# Swapping residues on a minibinder for an antibiotic biosynthesis monooxygenase

The target is an antibiotic biosynthesis monooxygenase, or possibly one domain of it. The family is named for enzymes that oxidise intermediates in antibiotic production.

Target sequence: MTTPLTLIATLVAKAGFEVELEQTLQGLQGPSRSEADCIQYDFHRDAEQARTFHMIEQWRDEAALTAHEATPHFQTALPFIERAAEKLTITKMYRIS

The binder is an 80-residue minibinder, and this is the version everything started from.

Starting binder: MKKIKVEVLDYDEESKAAMFLVNVDGKDYFLAVAYISDDEVEVIDLNPEYLKKYVGIDLSEEEYEEFKKKLEEKLKEALQ

The two are predicted to dock like this:
């Protein structure tokens, strides 16, 4: 039994690109949730930082995350994310208990 | 027949991707689609099964062909 992979992607929009980044990330949520090995894919606005967003994700394993990155919906979103975001931080973790 | 409206929100010519706002029977979807634009504008990597399974848009073959044509026409207009 392997523990699912938890991932938090934190994105900071460039000033003036908040709407574009939000729309792009919103568009990823439905398709990502529909992937067979996606356990969680939840889009969040940071509680304090207006231009900061978080995607909280769980994948059955690392192979599931790799497959997600190869999907059409992920690949077509990348250029819009790269244009709109000034910072992307990815934290991967496994639940201990 | 479903009531479908399409708007191009943005496109990236380097990567050949376009972002659409699609409204189907009053529900909004943000849809990023790959395209080619050599001689004609054509959306690629899109099909009825993908739309139903991953996007949640369930279209007949006739509705899908009309939808794809709308995406391509709007994108062609935007690329001019």

The site is mostly helical. One stretch of the target runs from E20 through Q23, T24, Q26 and G27 to G30, P31, S34 and E35. The other runs from P72 and H73 through T76 and P79 to F80 and R83. That makes a mixed surface: an exposed aromatic ring and several prolines, glutamines and threonines between them, and a few charges. The binder covers it with three strands (residues 10–12, 17–19 and 30–32 among them) and one helix, which brings in K53 and two tyrosines, Y50 and Y54.

Structures and binding changes alike came from a structure prediction model, and nothing here was tested in the lab. Each round below started from the best design so far and was compared with it.

## Round 1: Y50E

This swap put glutamate in place of tyrosine on the binder's helix, and it was expected to hurt: predicted binding was reduced. Y50 had made a hydrogen bond to the target's H73, with the target's P31 and P72 close by. The model found no reliable placement for E50, so that bond could not be counted on. A likely reason is that glutamate lacks the aromatic ring and brings a negative charge to a spot lined with prolines. The starting design remained the one to beat.

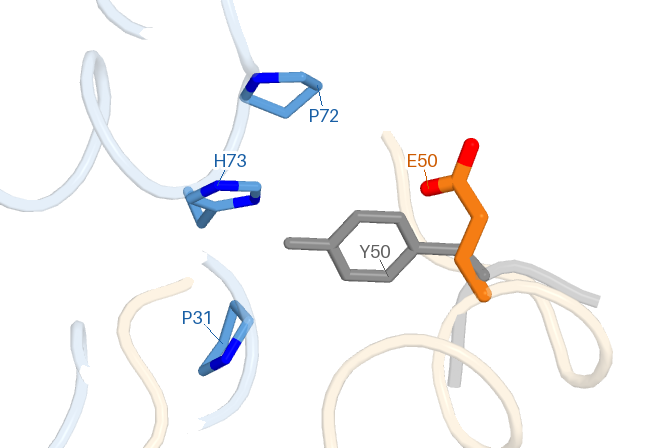
Close-up of Y50E, with the old side chain in gray, the new one in orange and the target's P31, P72 and H73 in blue. Throughout, dashed lines are the polar contacts of just the one model drawn; the discussion ignores those that don't recur across predictions.

## Round 2: F30D

Here the phenylalanine on the binder's third strand became aspartate, and predicted binding was greatly reduced. F30 had lain across the target's Q23 and Q26, covering the carbon chains of both glutamines. D30 had no dependable position in the model. Aspartate is small and charged, so it probably could not replace that broad, nonpolar contact. The swap was dropped.

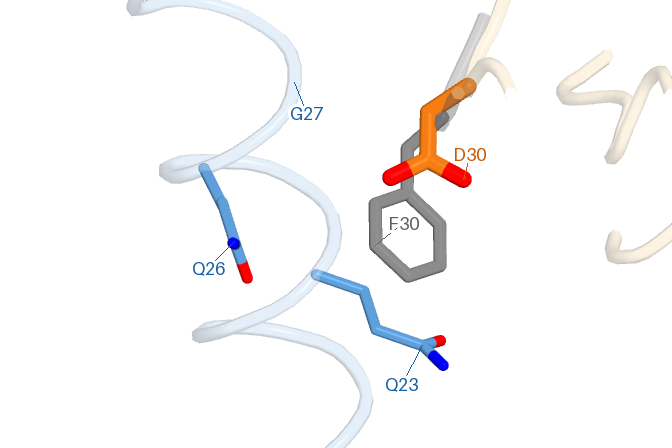
Close-up of F30D, with the target's Q23, Q26 and G27.

## Round 3: M19K

Lysine replaced methionine on the binder's second strand, and the model expected this to hurt, with predicted binding reduced. M19 had rested against the target's T24 and F80. K19 could not be placed with any certainty. The target's E20 is nearby and might have been thought to welcome a positive charge, but the prediction showed no such benefit. The probable cost was putting a charged group where a nonpolar one had met F80. The starting design stayed in front.

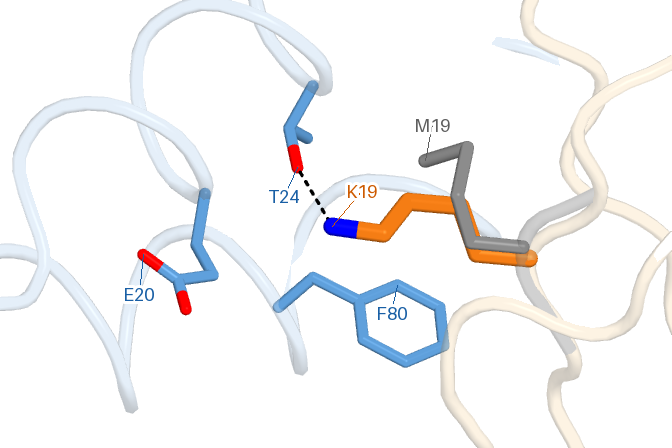
Close-up of M19K, with the target's E20, T24 and F80.

## Round 4: A18M

This round lengthened the alanine next door, also on the second strand, to methionine. Predicted binding was reduced. The contacts do not say why: A18 had only grazed the target's F80, and M18 did the same. The larger side chain gained nothing visible at the interface, and the cause of the loss remains open. A18 was kept.

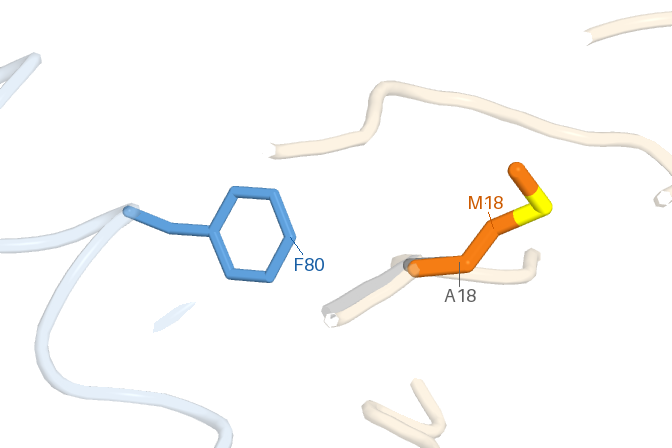
Close-up of A18M, with the target's F80.

## Round 5: D12Y

Aspartate on the binder's first strand became tyrosine, and predicted binding was greatly reduced. D12 had formed a salt bridge with the target's R83 and had also touched the target's P79. Y12 had no trustworthy pose. Tyrosine carries no negative charge to pair with the arginine, which probably accounts for at least part of the drop. D12 stayed in the best design so far.

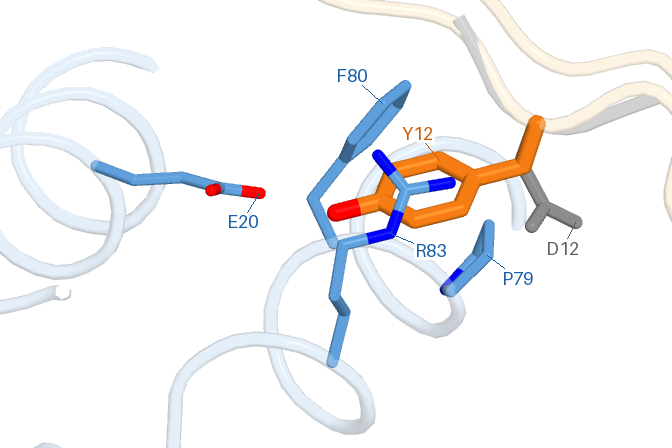
Close-up of D12Y, the variant laid onto the earlier design's pose, with the target's E20, P79, F80 and R83.

## Round 6: A17V

Valine replaced alanine on the second strand, a change of only two carbons, yet predicted binding was greatly reduced. A17 had sat directly against the target's F80. With valine there, the model no longer settled on a clear arrangement. The likeliest reading is that the backbone runs close to the target at this point and leaves little room for a bulkier side chain. Alanine was retained.

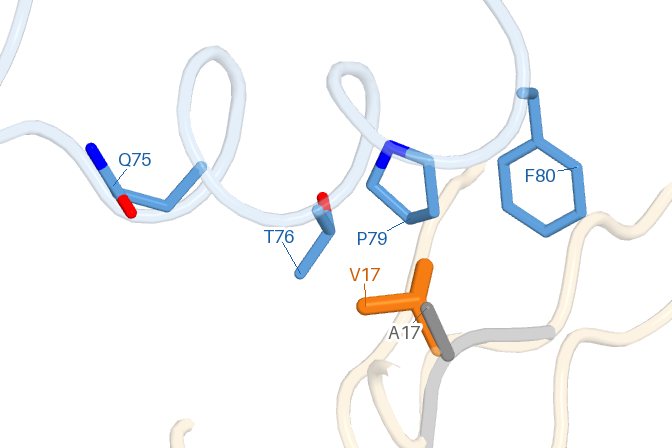
Close-up of A17V, the variant laid onto the earlier design's pose, with the target's Q75, T76, P79 and F80.

## Round 7: D12S

Position 12 was swapped again, this time to serine, and the change was expected to hurt, with predicted binding reduced. Serine is small and polar, so bulk was not the issue. What it lacks is the charge that D12 used in its salt bridge with the target's R83, and S12 was not placed clearly enough to show any substitute contact. The starting design still led.

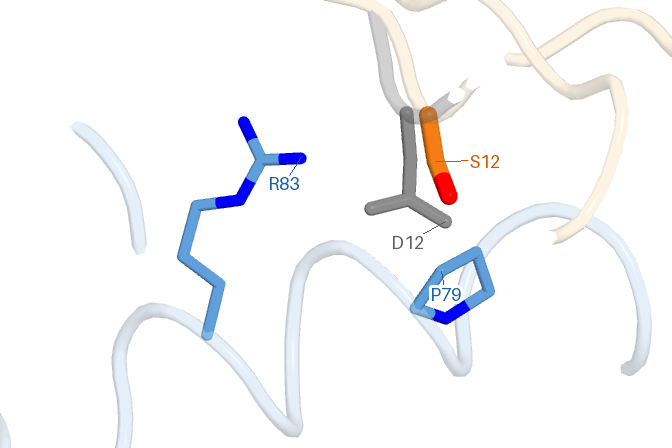
Close-up of D12S, with the target's P79 and R83.

## Round 8: Y54M

Methionine took the place of the second helix tyrosine, and predicted binding was reduced. Y54 had reached four target residues at once: P31, S34, E35 and H73. M54 had no firm position. Methionine is nonpolar and fairly long, but it has no ring, and a flat aromatic surface probably suits the proline and histidine here better. Y54 stayed.

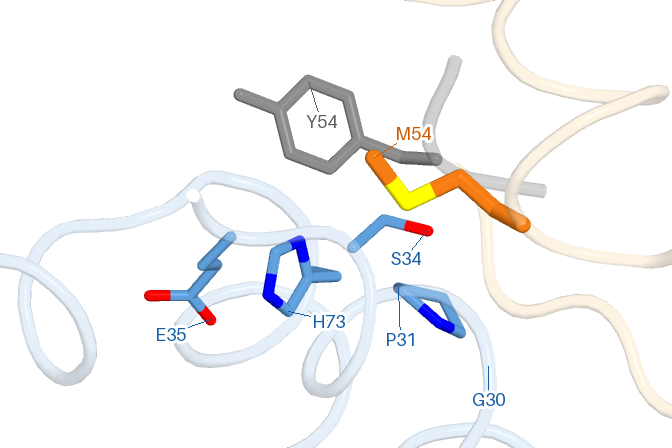
Close-up of Y54M, with the target's G30, P31, S34, E35 and H73.

## Round 9: M19L, F30H and V33A

Three swaps went in together on the second and third strands, and predicted binding was greatly reduced. M19 had been against the target's T24 and F80, F30 against Q23 and Q26, and V33 had just brushed T76. None of the three new residues was confidently placed. Losing the nonpolar ring at position 30 is a plausible contributor, but this round alone cannot divide the blame. All three swaps were set aside.

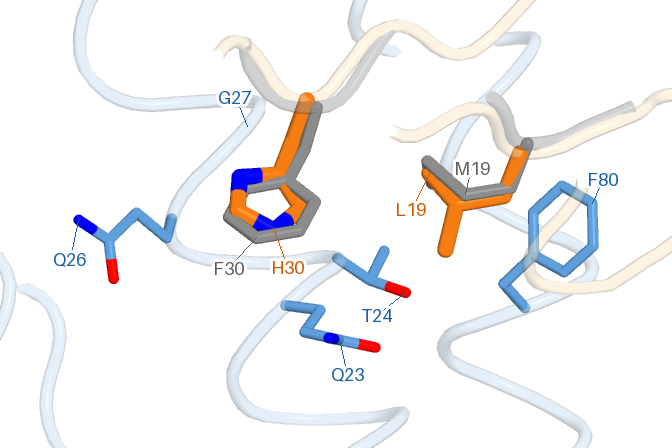
Close-up of M19L and F30H, with the target's Q23, T24, Q26, G27 and F80.

## Round 10: A17S, A32N and Y54W

Another triple, spread over two strands and the helix, brought a large predicted loss. A17 had contacted the target's F80. A32 had touched T76 and bonded to it through its own backbone. Y54 had covered P31, S34, E35 and H73. The model was unsure of all three replacements. Tryptophan keeps an aromatic ring but is larger than tyrosine and has no hydroxyl, so it may not fit the same space; the other two swaps could equally be at fault. The starting design carried on unchanged.

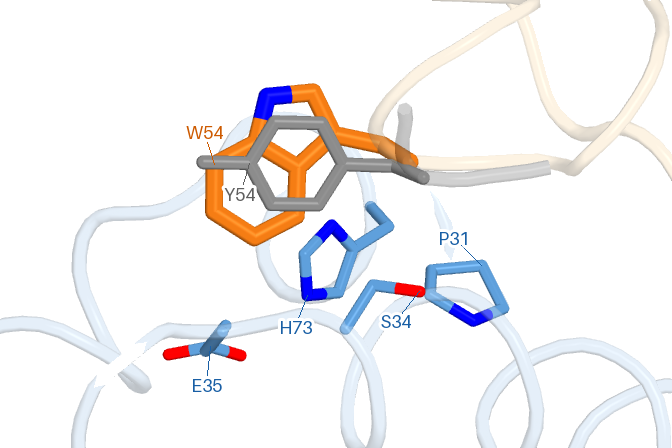
Close-up of Y54W, with the target's P31, S34, E35 and H73.

## Round 11: D12N

Asparagine at position 12 was also expected to hurt, and predicted binding was reduced. This is an informative comparison, because asparagine nearly matches aspartate in size and shape but is neutral. D12's salt bridge with the target's R83 had no clear replacement. Together with the tyrosine and serine results, this suggests that the negative charge itself matters. D12 was kept.

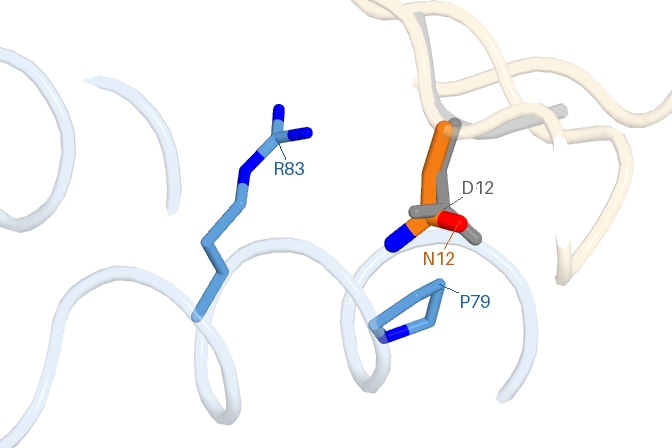
Close-up of D12N, with the target's P79 and R83.

## Round 12: A17F, Y50M and K53R

This combination greatly reduced predicted binding. A17 had met the target's F80, Y50 had hydrogen-bonded to H73, and K53 had bonded to S34 through its backbone. No new residue had a reliable pose. A large ring at position 17 would probably be crowded, given what valine did there alone, but the shares of the other two swaps cannot be separated. None was carried forward.

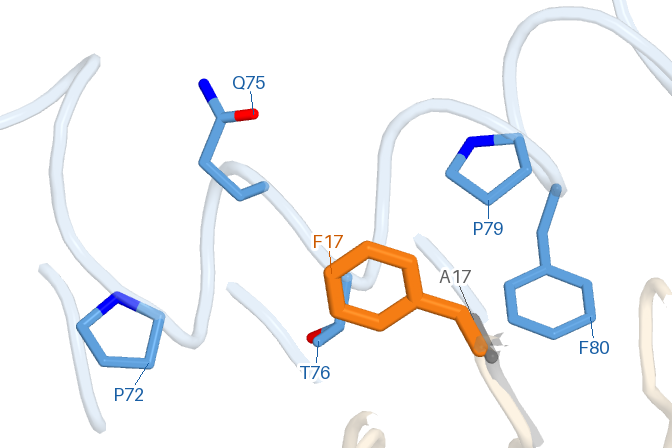
Close-up of A17F, the variant laid onto the earlier design's pose, with the target's P72, Q75, T76, P79 and F80.

## Round 13: F30H

Histidine at position 30 was now tried by itself, and predicted binding was reduced. This time the model placed it: H30 kept the contact with the target's Q23 but lost the one with Q26. Histidine is smaller and more polar than phenylalanine, which probably explains the thinner coverage. The drop was milder than for the triple in round 9, so something else in that set probably added to the harm. F30 remained.

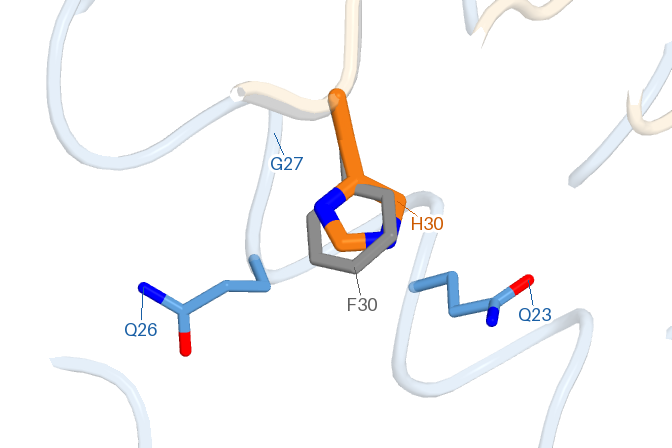
Close-up of F30H, with the target's Q23, Q26 and G27.

## Round 14: D10F

Phenylalanine replaced aspartate on the first strand, and this was expected to help: predicted binding was greatly improved. D10 had paired with the target's R83, but it also sat near E20, another negative charge. F10 gave up the salt bridge and lay against E20, Q23 and F80 instead. Removing the repulsion and adding a ring beside F80 probably outweighed the lost pairing, especially as D12 still held R83. Elsewhere, Y50 gained contact with P72, while D12 lost P79 and A32 lost its backbone bond to T76. D10F became part of the best design so far.

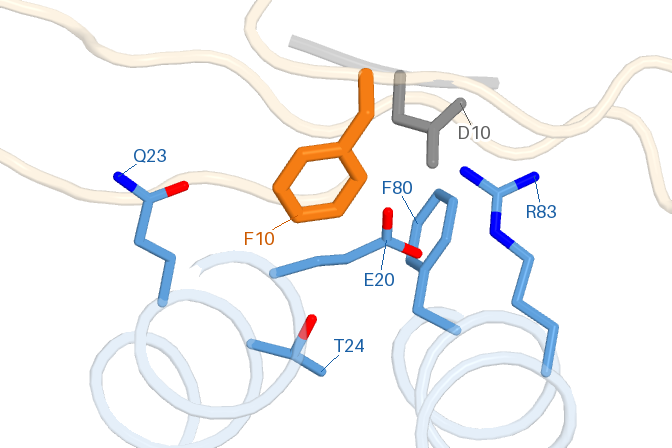
Close-up of D10F, with the target's E20, Q23, T24, F80 and R83.

## Round 15: L9F, D12Y and K53Q

Added to the D10F design, these three swaps greatly reduced predicted binding. L9 had only skimmed the target's Q23, D12 had held its salt bridge with R83, and K53 had bonded to S34 through its backbone. All three new residues were poorly defined. Losing the charge at position 12 is the likeliest culprit, since that swap had also done badly alone, but L9F and K53Q were not tested separately. The D10F design stayed ahead.

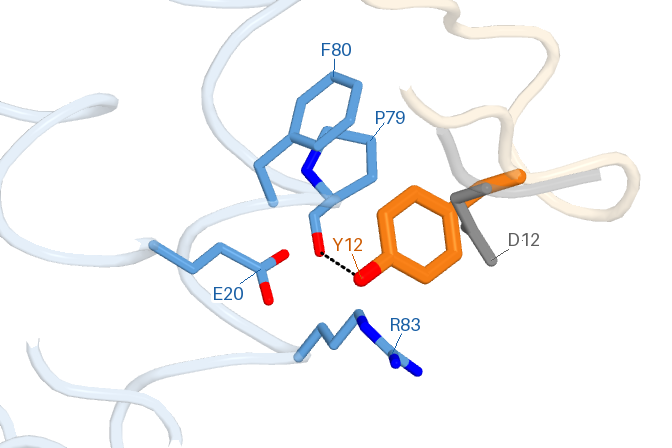
Close-up of D12Y, with the target's E20, P79, F80 and R83.

## Round 16: Y54M

The methionine swap was repeated on the improved design, and predicted binding was greatly reduced. Here the new residue had a clear pose. M54 still touched the target's S34 and E35, and its backbone bonded to S34, but contact with P31 and H73 was gone. The extra backbone bond evidently did not make up for the lost aromatic coverage. Y54 was kept again.

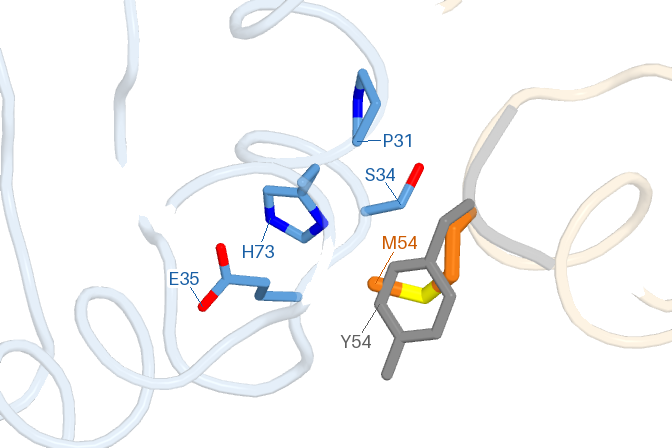
Close-up of Y54M, with the target's P31, S34, E35 and H73.

## Round 17: A18V, F30I and V33A

These three strand swaps were expected to help, and predicted binding was greatly improved. I30 kept the target's Q23 and Q26 and added G27, perhaps because a compact, nonpolar side chain sits closer to a glycine. V18 still only grazed F80, and A33 only grazed T76, as their predecessors had. L9 now rested on Q23, and the backbone bond to S34 passed from K53 to Y54. Position 30 shows the clearest direct change, but the three were never separated, so the gain belongs to the set. All three joined D10F in the best design so far.

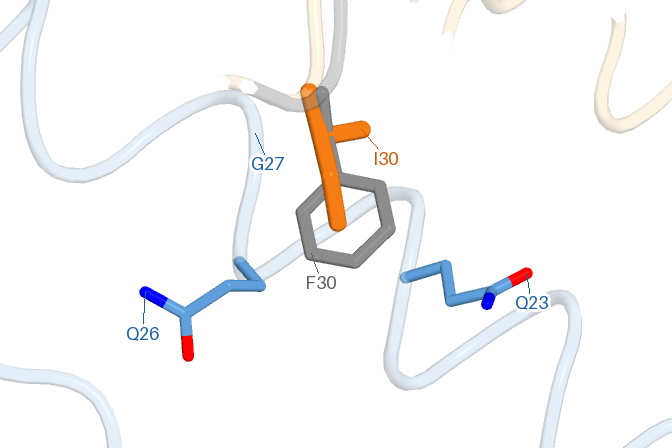
Close-up of F30I, with the target's Q23, Q26 and G27.

## Round 18: A17L, Y50I and Y54H

This triple greatly reduced predicted binding. It replaced the alanine against the target's F80, the tyrosine bonded to H73, and the tyrosine spanning P31, S34, E35 and H73. None of the newcomers was placed with confidence. Isoleucine cannot form a side-chain hydrogen bond, and histidine has a smaller ring than tyrosine, so both helix contacts probably suffered, though the swaps cannot be ranked. The design from round 17 stood.

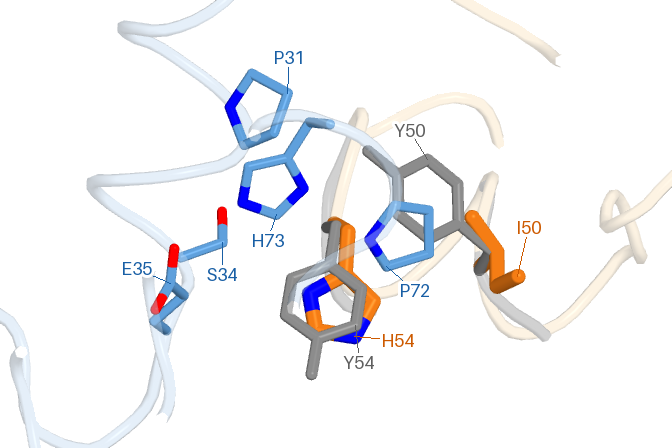
Close-up of Y50I and Y54H, the variant laid onto the earlier design's pose, with the target's P31, S34, E35, P72 and H73.

## The overall best

The best design overall was the starting binder with D10F, A18V, F30I and V33A. Its predicted binding was greatly improved over the start, and its interface was confidently modelled.

Final binder: MKKIKVEVLFYDEESKAVMFLVNVDGKDYILAAAYISDDEVEVIDLNPEYLKKYVGIDLSEEEYEEFKKKLEEKLKEALQ

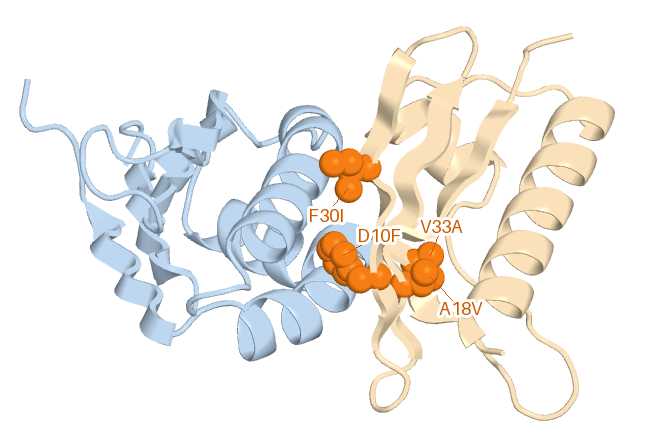
The whole final complex, with the target in pale blue, the binder in pale orange and the side chains that differ from the start as orange spheres.

## What this target wants from a binder

The predictions favor a nonpolar patch with one well-placed negative charge beside it. At binder position 10, an aromatic residue suited the area around the target's E20, Q23 and F80 far better than an acid did. At position 30, they favor a nonpolar side chain over Q23 and Q26: aspartate and histidine both lost ground, while isoleucine did well as part of a set.

Position 12 should stay aspartate, facing the target's R83. Tyrosine, serine and asparagine each failed alone, and all three lack the charge. Position 17 should stay alanine against F80. Valine hurt alone, and serine, leucine and phenylalanine appeared only in losing combinations. Position 19 is best left as methionine: lysine hurt alone, and leucine was tried only in a losing set.

On the helix, keep both tyrosines. Y54 covers P31, S34, E35 and H73, and methionine failed there twice; tryptophan and histidine are less certain because they came with other swaps. Y50 bonds to H73, and glutamate hurt there alone, while methionine and isoleucine were tested only in groups.

Avoid charge against F80 or the glutamines, and avoid extra bulk at position 17. Treat positions 18 and 33 as unsettled: their contacts are slight, and their helpful swaps were never tested apart from F30I.